Designing a nanobody against Paracoccus SoxS

Our starting design is a 121-residue nanobody that sits against a strand and a neighboring loop of the SoxS protein from Paracoccus. All structures here are modeled, so read every effect on binding as a prediction, not a measurement.

Target: MSLPLPRAPLLHRRVMLALPLALAGAALPAYADVVDWGRTPLRLLMVDKPGCVYCAAWDRQIAPGYAASPEGRQAPLLRVDMGGPWPDGLALASHPFVTPTFILLREGMEVGRIEGYPGADGFYPRLAALLAAV

Starting nanobody: EVQLVESGGGLVQPGGSLRLSCAASGSISSDSRMAWYRQAPGKGRELVAGITRTGKLLYADSVKGRFTISRDNAKNTLYLQMNSLRPEDTAVYYCAFWRPRRSPGNRKDYWGQGTLVTVSS

Folding the sequences together gives this model.
């Protein structure tokens, strides 16, 4: 059972030590499919794919500091592969067609997006503008 | 299968009001997410107002205080009351609906064809 992995395996078990808990109360789908949108009202969805050069650049330049940044504390990262599986409960303005695409979600509903990676100097200003508009 | 039919768009002078309606055919649960998006020429779709799974209302900053979203579950209808309209509100307005759970063979999102709102003197 349990765990073929979508891309961002980097978190669930170690943190989800209690988890899975997953056992008793919830269904057991793929991990990316179970997101409690009410628990963390804002999320930043990063749509990537294998071989994405600009996704790799983001991973080197932004990802190490994102969780500790003011923006990352407000909107924790959630990754999804463009080909899926996509978590349930998403309400997107359109299906993304470039990678990376960053989509700011409020309770699973898209309130804004950044298509493509604008570089280390451009990323946080654009994300801050989206956060200010919610 | 869900079909969405928008109505209520039209030409209006600045400062005027319009009420958009979106009637849904088919079964819609109370925990579905529904929203109005709009698209002005040369721009992407942007959220105008939404109702989350828990019933919380969301508004784009540009419309707060002027627009009101509401839902009548008995009539399967979503509304957008638009007051104090401005030229920058000119756009095609789309009603959208997302099912709470993905089902095999079913789409996860449904969109209406859009209704044009033009605000000009």
């Amino acid at each position: 059972m349990s765990l073929p992995l979508p891309r961002a395996p980097l978190l669930h078990r170690r943190v989800m030590l209690a988890l899975p808990l997953a056992l008793a109360g919830a269904a057991l789908p793929a991990y990316a499919d179970v997101v409690d949108w009410g628990r963390t009202p804002l999320r930043l969805l990063m749509v990537d794919k294998p071989g994405c050069v600009y996704c790799a650049a983001w991973d080197r330049q932004i990802a190490p500091g994102y969780a500790a940044s003011p923006e990352g504390r407000q909107a924790p990262l959630l990754r999804v592969d463009m080909g899926g599986p996509w978590p349930d409960g998403l309400a997107l303005a359109s299906h993304p067609f470039v990678t990376p695409t960053f989509i700011l979600l409020r309770e699973g509903m898209e309130v804004g997006r950044i298509e493509g990676y604008p570089g280390a100097d451009g990323f946080y200003p654009r994300l801050a503008a989206l956060l200010a508009a919610v | 299968e869900v079909q969405l039919v928008e109505s209520g768009g039209g030409l209006v002078q600045p400062g005027g009001s319009l009420r958009l309606s979106c009637a849904a055919s088919g079964s819609i649960s109370s925990d579905s997410r529904m929203a109005w998006y709009r698209q002005a020429p040369g721009k992407g779709r942007e959220l105008v107002a939404g109702i989350t799974r828990t019933g919380k209302l969301l508004y784009a900053d540009s419309v707060k205080g002027r627009f009101t979203i509401s839902r009548d579950n008995a009539k399967n209808t979503l509304y957008l009351q638009m007051n104090s309209l401005r030229p920058e509100d000119t756009a095609v307005y789309y009603c959208a609906f997302w099912r709470p759970r993905r089902s095999p063979g079913n789409r996860k999102d449904y969109w209406g064809q859009g209704t044009l709102v033009t605000v000009s003197s």

Numbering runs sequentially along each chain, not by an antibody scheme. The nanobody's CDR2 meets the target's Arg106, Glu107 and Met109, while CDR1 reaches the backbone around the target's Gly89. CDR3 touches the target's Ala91, and framework side chains cover its Ala93 and Val111. Each mutant is built from the working design, the best so far, and judged against it.

1. Q: The binder's Gly50 grazes the target's Met109, Thr52 hydrogen-bonds to its Glu107, and Leu58 lies against its Arg106 and Met109. Are G50F, T52V and L58E predicted to improve binding? A: No, they make it far worse, and the model cannot place the mutant reliably. Crowding, a lost hydroxyl or a charge on a greasy surface could each contribute.

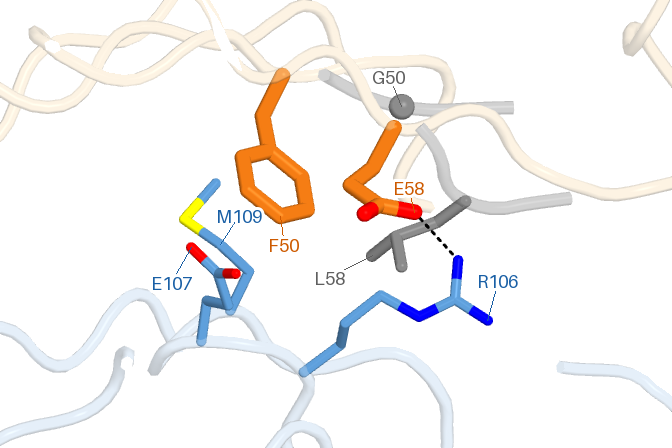
L58E and G50F near the target's Arg106, Glu107 and Met109, with old side chains gray, new ones orange and target residues blue. These views use one predicted model apiece and draw its polar contacts as dashes; the text follows the consensus of the predictions, so the two can differ.

2. Q: The binder's Arg33 hydrogen-bonds to the target backbone at Gly89, Leu90 and Glu107, and Ala35 brushes the target's Met109. Do R33G and A35T do anything to predicted binding? A: Yes, they weaken it greatly, leaving no dependable pose. Glycine may surrender those backbone bonds with nothing to replace them.

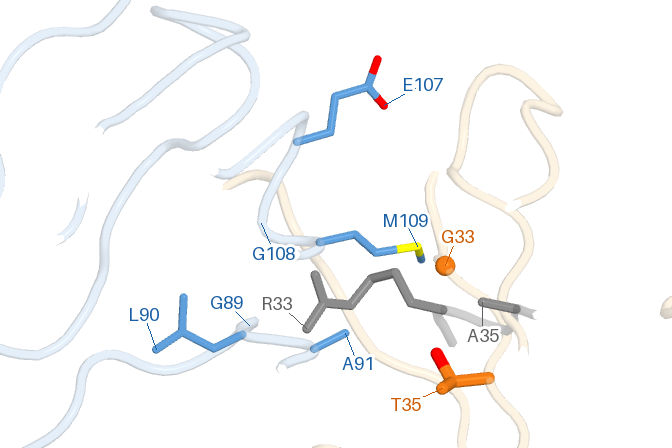
R33G and A35T near the target's Gly89, Leu90, Glu107 and Met109.

3. Q: The binder's Thr52 bonds to the target's Glu107, and Pro100 skims its Asp88 and Gly89. Is the T52L, P100R mutant predicted to bind less well than the working design? A: No, it binds better and becomes the working design. Leu52 gives up the hydrogen bond but lies against both Glu107 and Met109, which the binder's Ala35 now also meets. Arg100 finds no lasting partner, so nonpolar contact is the likelier cause, though neither mutation is isolated.

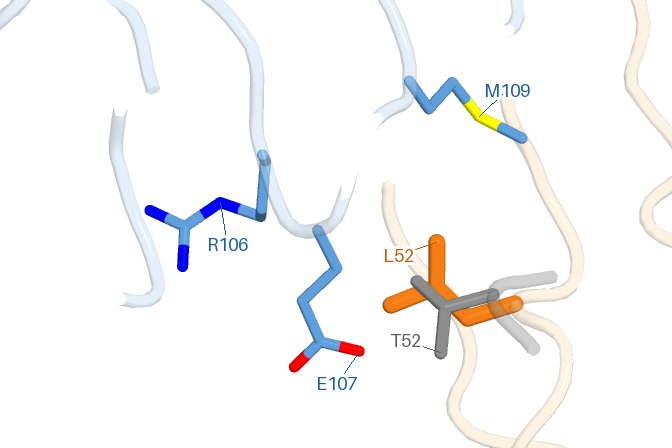
T52L with the target's Arg106, Glu107 and Met109.

4. Q: The binder's Met34 only grazes the target's Met109, and Thr54 now only grazes its Glu107. What is the expected outcome of M34S and T54S? A: Probably improved binding, and both are carried forward. Ser34 stays marginal, but Ser54 hydrogen-bonds to Glu107, and the binder's Leu52 extends to the target's Arg106. The smaller serine may aim its hydroxyl more easily, although the pair shares the credit.

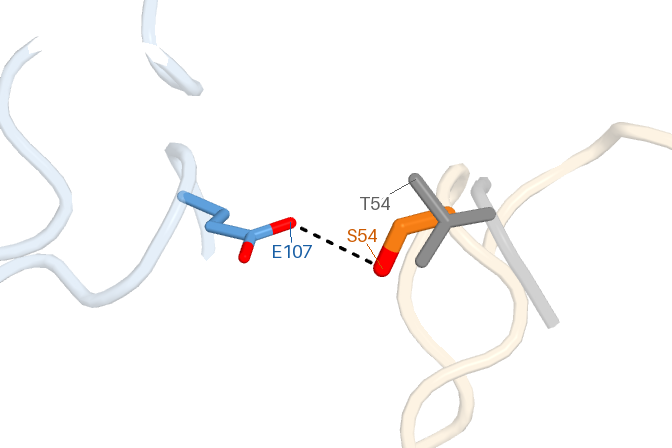
T54S with the target's Glu107.

5. Q: The binder's Ser54 bonds to the target's Glu107, Leu58 covers its Arg106 and Val111, and Trp98 rests on its Ala91 and Met109. Do S54I, L58I and W98M improve modeled binding? A: No, they make it much worse, and no credible arrangement emerges. Isoleucine cannot hydrogen-bond through its side chain, and two nonpolar contacts change shape at once, so blame is hard to assign.

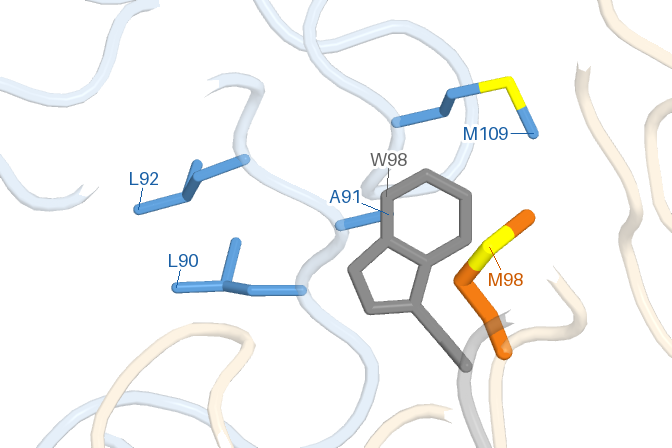
W98M near the target's Leu90, Ala91, Leu92 and Met109.

6. Q: The binder's Gly50 lies just within reach of the target's Met109, as Arg101 does of its Trp86 and Asp88. Do G50Y and R101F change predicted binding at all? A: Yes, they weaken it sharply, and the placement is uncertain. Both mutants with a ring at position 50 fare badly, suggesting little room there, though each carries other mutations.

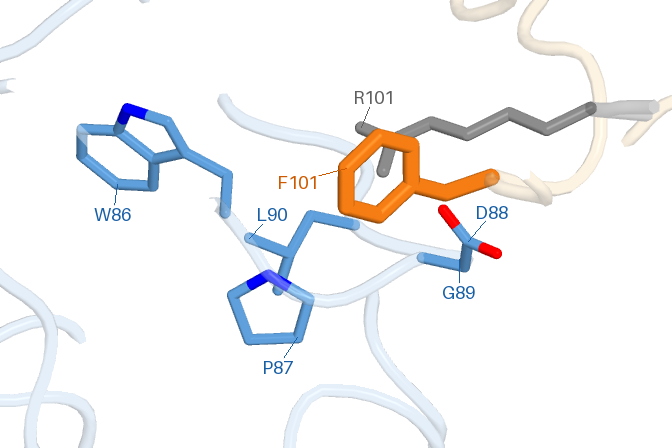
R101F, laid onto the earlier design's pose, near the target's Trp86, Pro87 and Asp88.

7. Q: The binder's Trp98 contacts the target's Ala91 and Met109, while its Asn106 has no regular partner. Is the W98F, N106E mutant expected to bind less well? A: Yes, far less well. Phe98 keeps the same neighbors and Glu106 stays unengaged, so the contacts do not explain the loss.

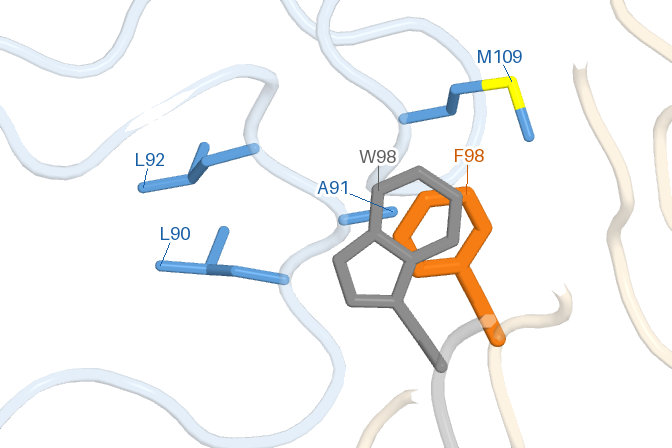
W98F with the target's Leu90, Ala91, Leu92 and Met109.

8. Q: The binder's Arg33 bonds to the target backbone at Gly89 and Glu107, Trp98 meets the target's Ala91 and Met109, and Pro104 is unengaged. What should we expect from R33A, W98F and P104S? A: Probably greatly diminished binding. The pose shifts: Ala33 only brushes Met109, Phe98 loses Ala91, and Ser104 adds nothing. The binder's Lys56 loses its salt bridge to Glu107, and its Tyr37 and Asp61 lose bonds to the target backbone. Shrinking two large side chains without compensation may unseat the nanobody.

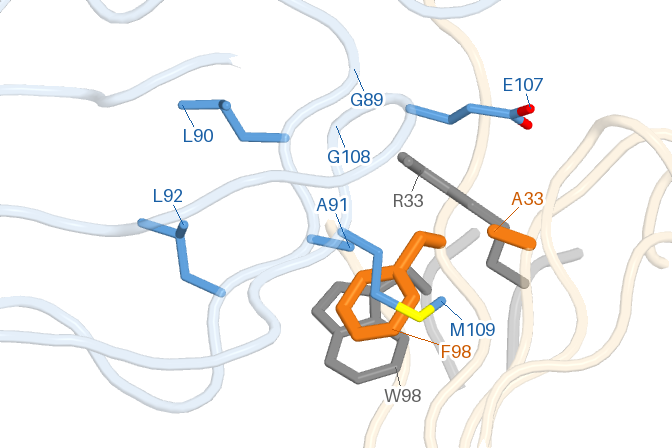
W98F and R33A near the target's Gly89, Ala91, Glu107 and Met109.

9. Q: The binder's Lys56 forms a salt bridge with the target's Glu107, and Trp98 sits against its Ala91 and Met109. Are K56G and W98F predicted to improve binding? A: No, they make it worse. Phe98 retains its partners, but Gly56 has none, and the binder's Leu52 slips off the target's Arg106. The missing charge pair is a plausible cause.

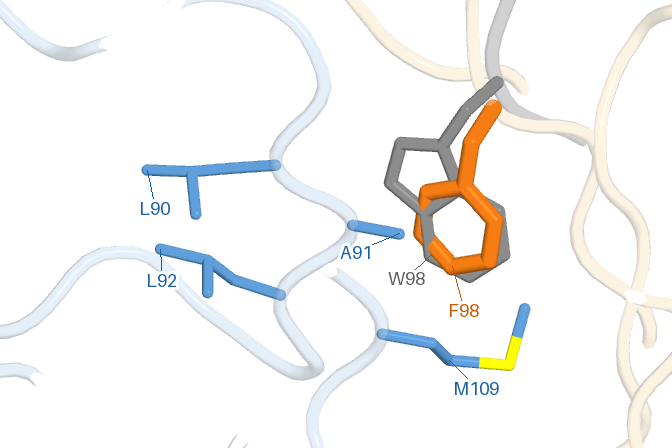
W98F with the target's Leu90, Ala91, Leu92 and Met109.

10. Q: The binder's Arg33 holds the target backbone at Gly89 and Glu107, and Trp98 covers the target's Ala91 and Met109. Do R33A and W98F by themselves affect predicted binding? A: Yes, they weaken it severely, with no trustworthy pose. This pair therefore does harm without P104S, probably by leaving the target loop poorly held.

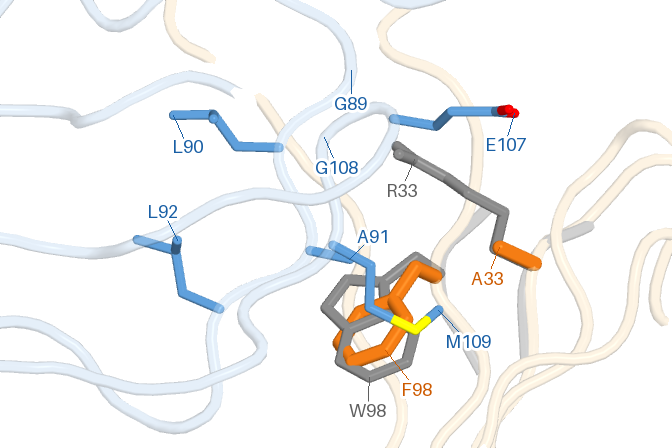
W98F and R33A, laid onto the earlier design's pose, near the target's Gly89, Ala91 and Met109.

11. Q: The binder's Arg33 bonds to the target's Gly89 and Glu107, whereas its Arg99 makes no consistent contact. Is the R33A, R99P mutant predicted to bind less well? A: Yes, much less well, and the model cannot settle its position. Again nothing obvious replaces the backbone bonds, and proline may also distort CDR3.

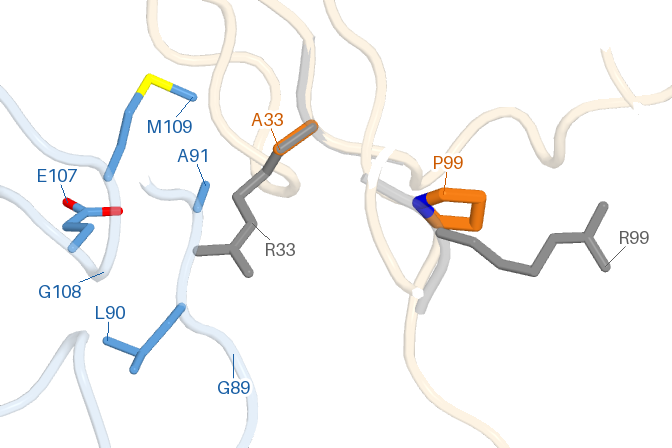
R33A and R99P, laid onto the earlier design's pose, near the target's Gly89, Leu90 and Glu107.

12. Q: The binder's Leu58 lies against the target's Arg106 and Val111, and the binder's Asn106 is free. What is the expected outcome of L58F and N106R? A: Probably far weaker binding. Phe58 touches the same residues and the new arginine finds no partner, so the contacts offer no explanation.

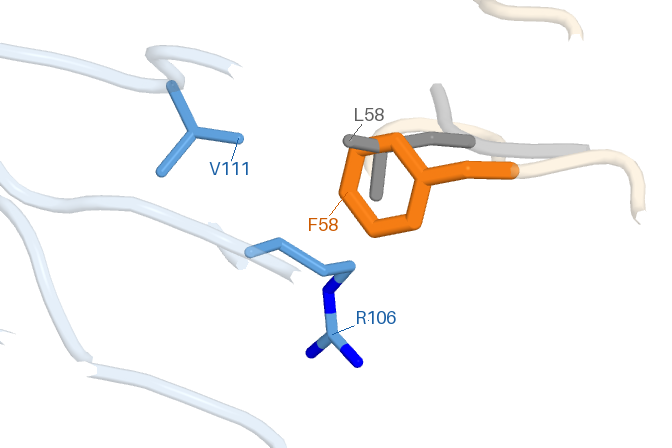
L58F with the target's Arg106 and Val111.

13. Q: The binder's Leu52 spans the target's Arg106, Glu107 and Met109, while its Ser103 is unengaged. Do L52Y and S103M improve computed binding? A: No, they make it far worse, and no reliable complex results. Tyrosine may be too bulky for the space leucine fills.

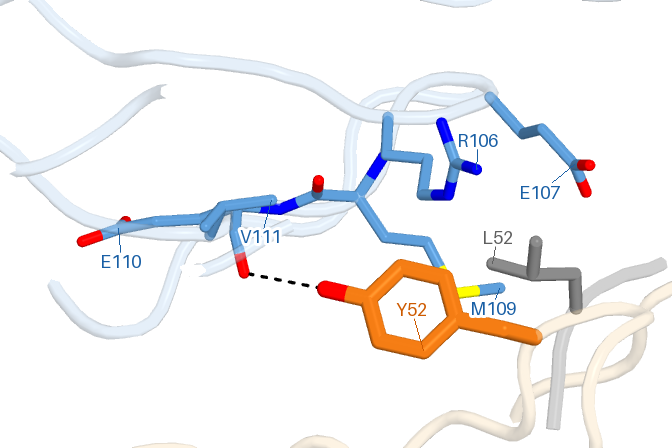
L52Y near the target's Arg106, Glu107 and Met109.

14. Q: The binder's Leu52 touches the target's Arg106, Glu107 and Met109, Ser54 bonds to that glutamate, and the binder's Asn106 is free. Do L52I, S54A and N106Y alter predicted binding? A: Yes, they weaken it. Ile52 reaches only Glu107, Ala54 and Tyr106 have no partners, and the binder's Ala35 and Asp61 lose contacts. A new salt bridge from the binder's Arg100 to the target's Asp88 apparently cannot offset the looser CDR2 fit.

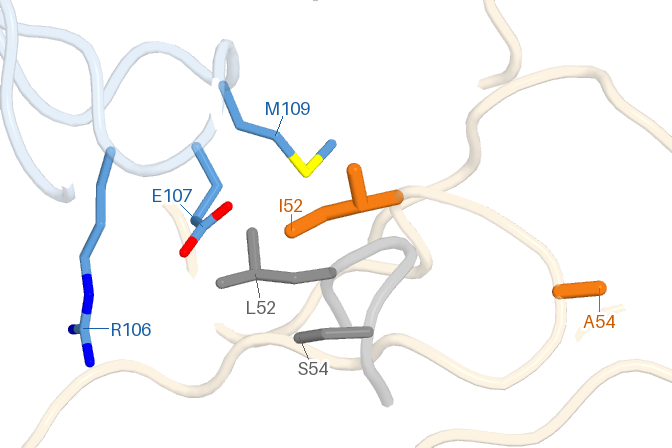
L52I and S54A with the target's Arg106, Glu107 and Met109.

15. Q: The binder's Leu58 rests on the target's Arg106 and Val111, and Trp98 on its Ala91 and Met109. Is the L58I, W98M mutant expected to bind less well? A: Yes, far less well, with its pose in doubt. This is mutant 5 with Ser54 intact, so one or both nonpolar swaps suffice for the loss, perhaps through poor shape matching.

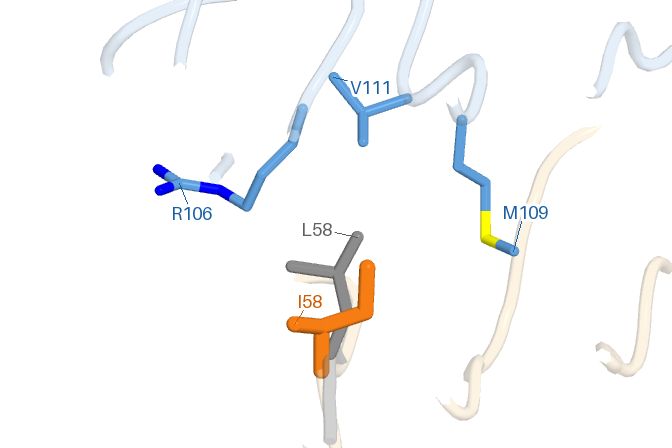
L58I, laid onto the earlier design's pose, near the target's Arg106, Met109 and Val111.

16. Q: The binder's Arg33 bonds to the target backbone at Gly89 and Glu107, Trp98 meets the target's Ala91 and Met109, and Lys108 is unengaged. What is the expected outcome of R33A, W98F and K108Y? A: Probably improved binding, making this the working design. Tyr108 hydrogen-bonds to the target backbone at Leu90, Ala91 and Leu92 and leans on Leu90. Phe98 contacts Ala91 and Leu92, Ala33 merely skims Met109, and the binder's Arg53 and Arg100 bond to Gly89. Only K108Y separates this from mutant 10, so it earns the credit in this background. The smaller neighbors may let tyrosine take over the hold on the loop.

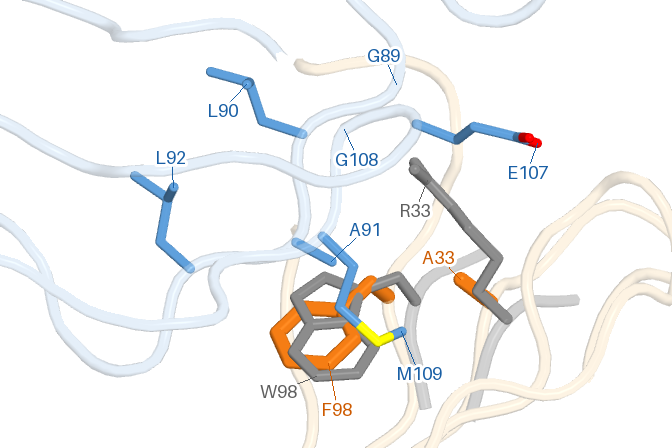
R33A and W98F with the target's Gly89, Leu90, Ala91, Leu92 and Met109.

17. Q: The binder's Leu58 covers the target's Arg106 and Val111, and Arg100 bonds backbone to backbone with its Gly89. Are L58R and R100K predicted to improve binding? A: No, they make it far worse. In a different pose, Arg58 meets the target's Ala91, Ala93, Met109 and Glu110 backbone, while Lys100 just brushes its Val134. A positive charge beside the target's Arg106 may disfavor the earlier seating.

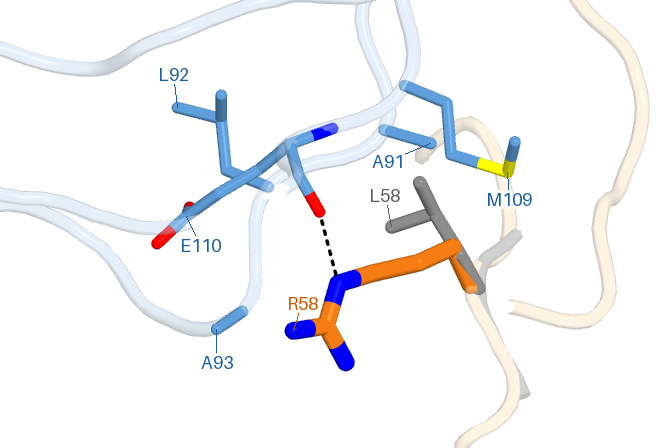
L58R, with the old binder laid onto the new pose, near the target's Ala91, Ala93, Met109 and Glu110.

The best design is mutant 16, carrying R33A, M34S, T52L, T54S, W98F, P100R and K108Y. Its predicted binding is far better than the start's, with moderate confidence in the interface.

Final nanobody: EVQLVESGGGLVQPGGSLRLSCAASGSISSDSASAWYRQAPGKGRELVAGILRSGKLLYADSVKGRFTISRDNAKNTLYLQMNSLRPEDTAVYYCAFFRRRRSPGNRYDYWGQGTLVTVSS

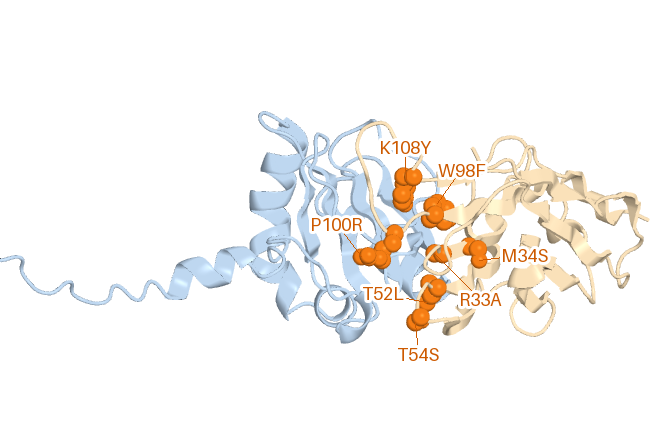
The whole final complex, with the target pale blue, the binder pale orange and side chains that differ from the start as orange spheres.

So what does this target want? Along its Arg106 to Val111 stretch, the predictions favor nonpolar cover from the binder's Ala35, Leu47, Leu52 and Leu58, with a small hydroxyl at 54 and a positive charge at 56 facing the target's Glu107. Along its Gly89 to Leu92 loop, they favor backbone hydrogen bonds, best supplied here by the binder's Tyr108, Arg53 and Arg100, with Phe98 alongside. The binder's Tyr37 and Trp111 cover the target's Ala93.

The predictions argue against rings at binder position 50, replacing Leu52 or Leu58, stripping the side chains at 54 or 56, and removing Arg33 without another way to hold the loop. Those warnings come from combined mutations, and context matters: R33A with W98F is predicted to be a large loss alone, yet part of the best design once Tyr108 joins them.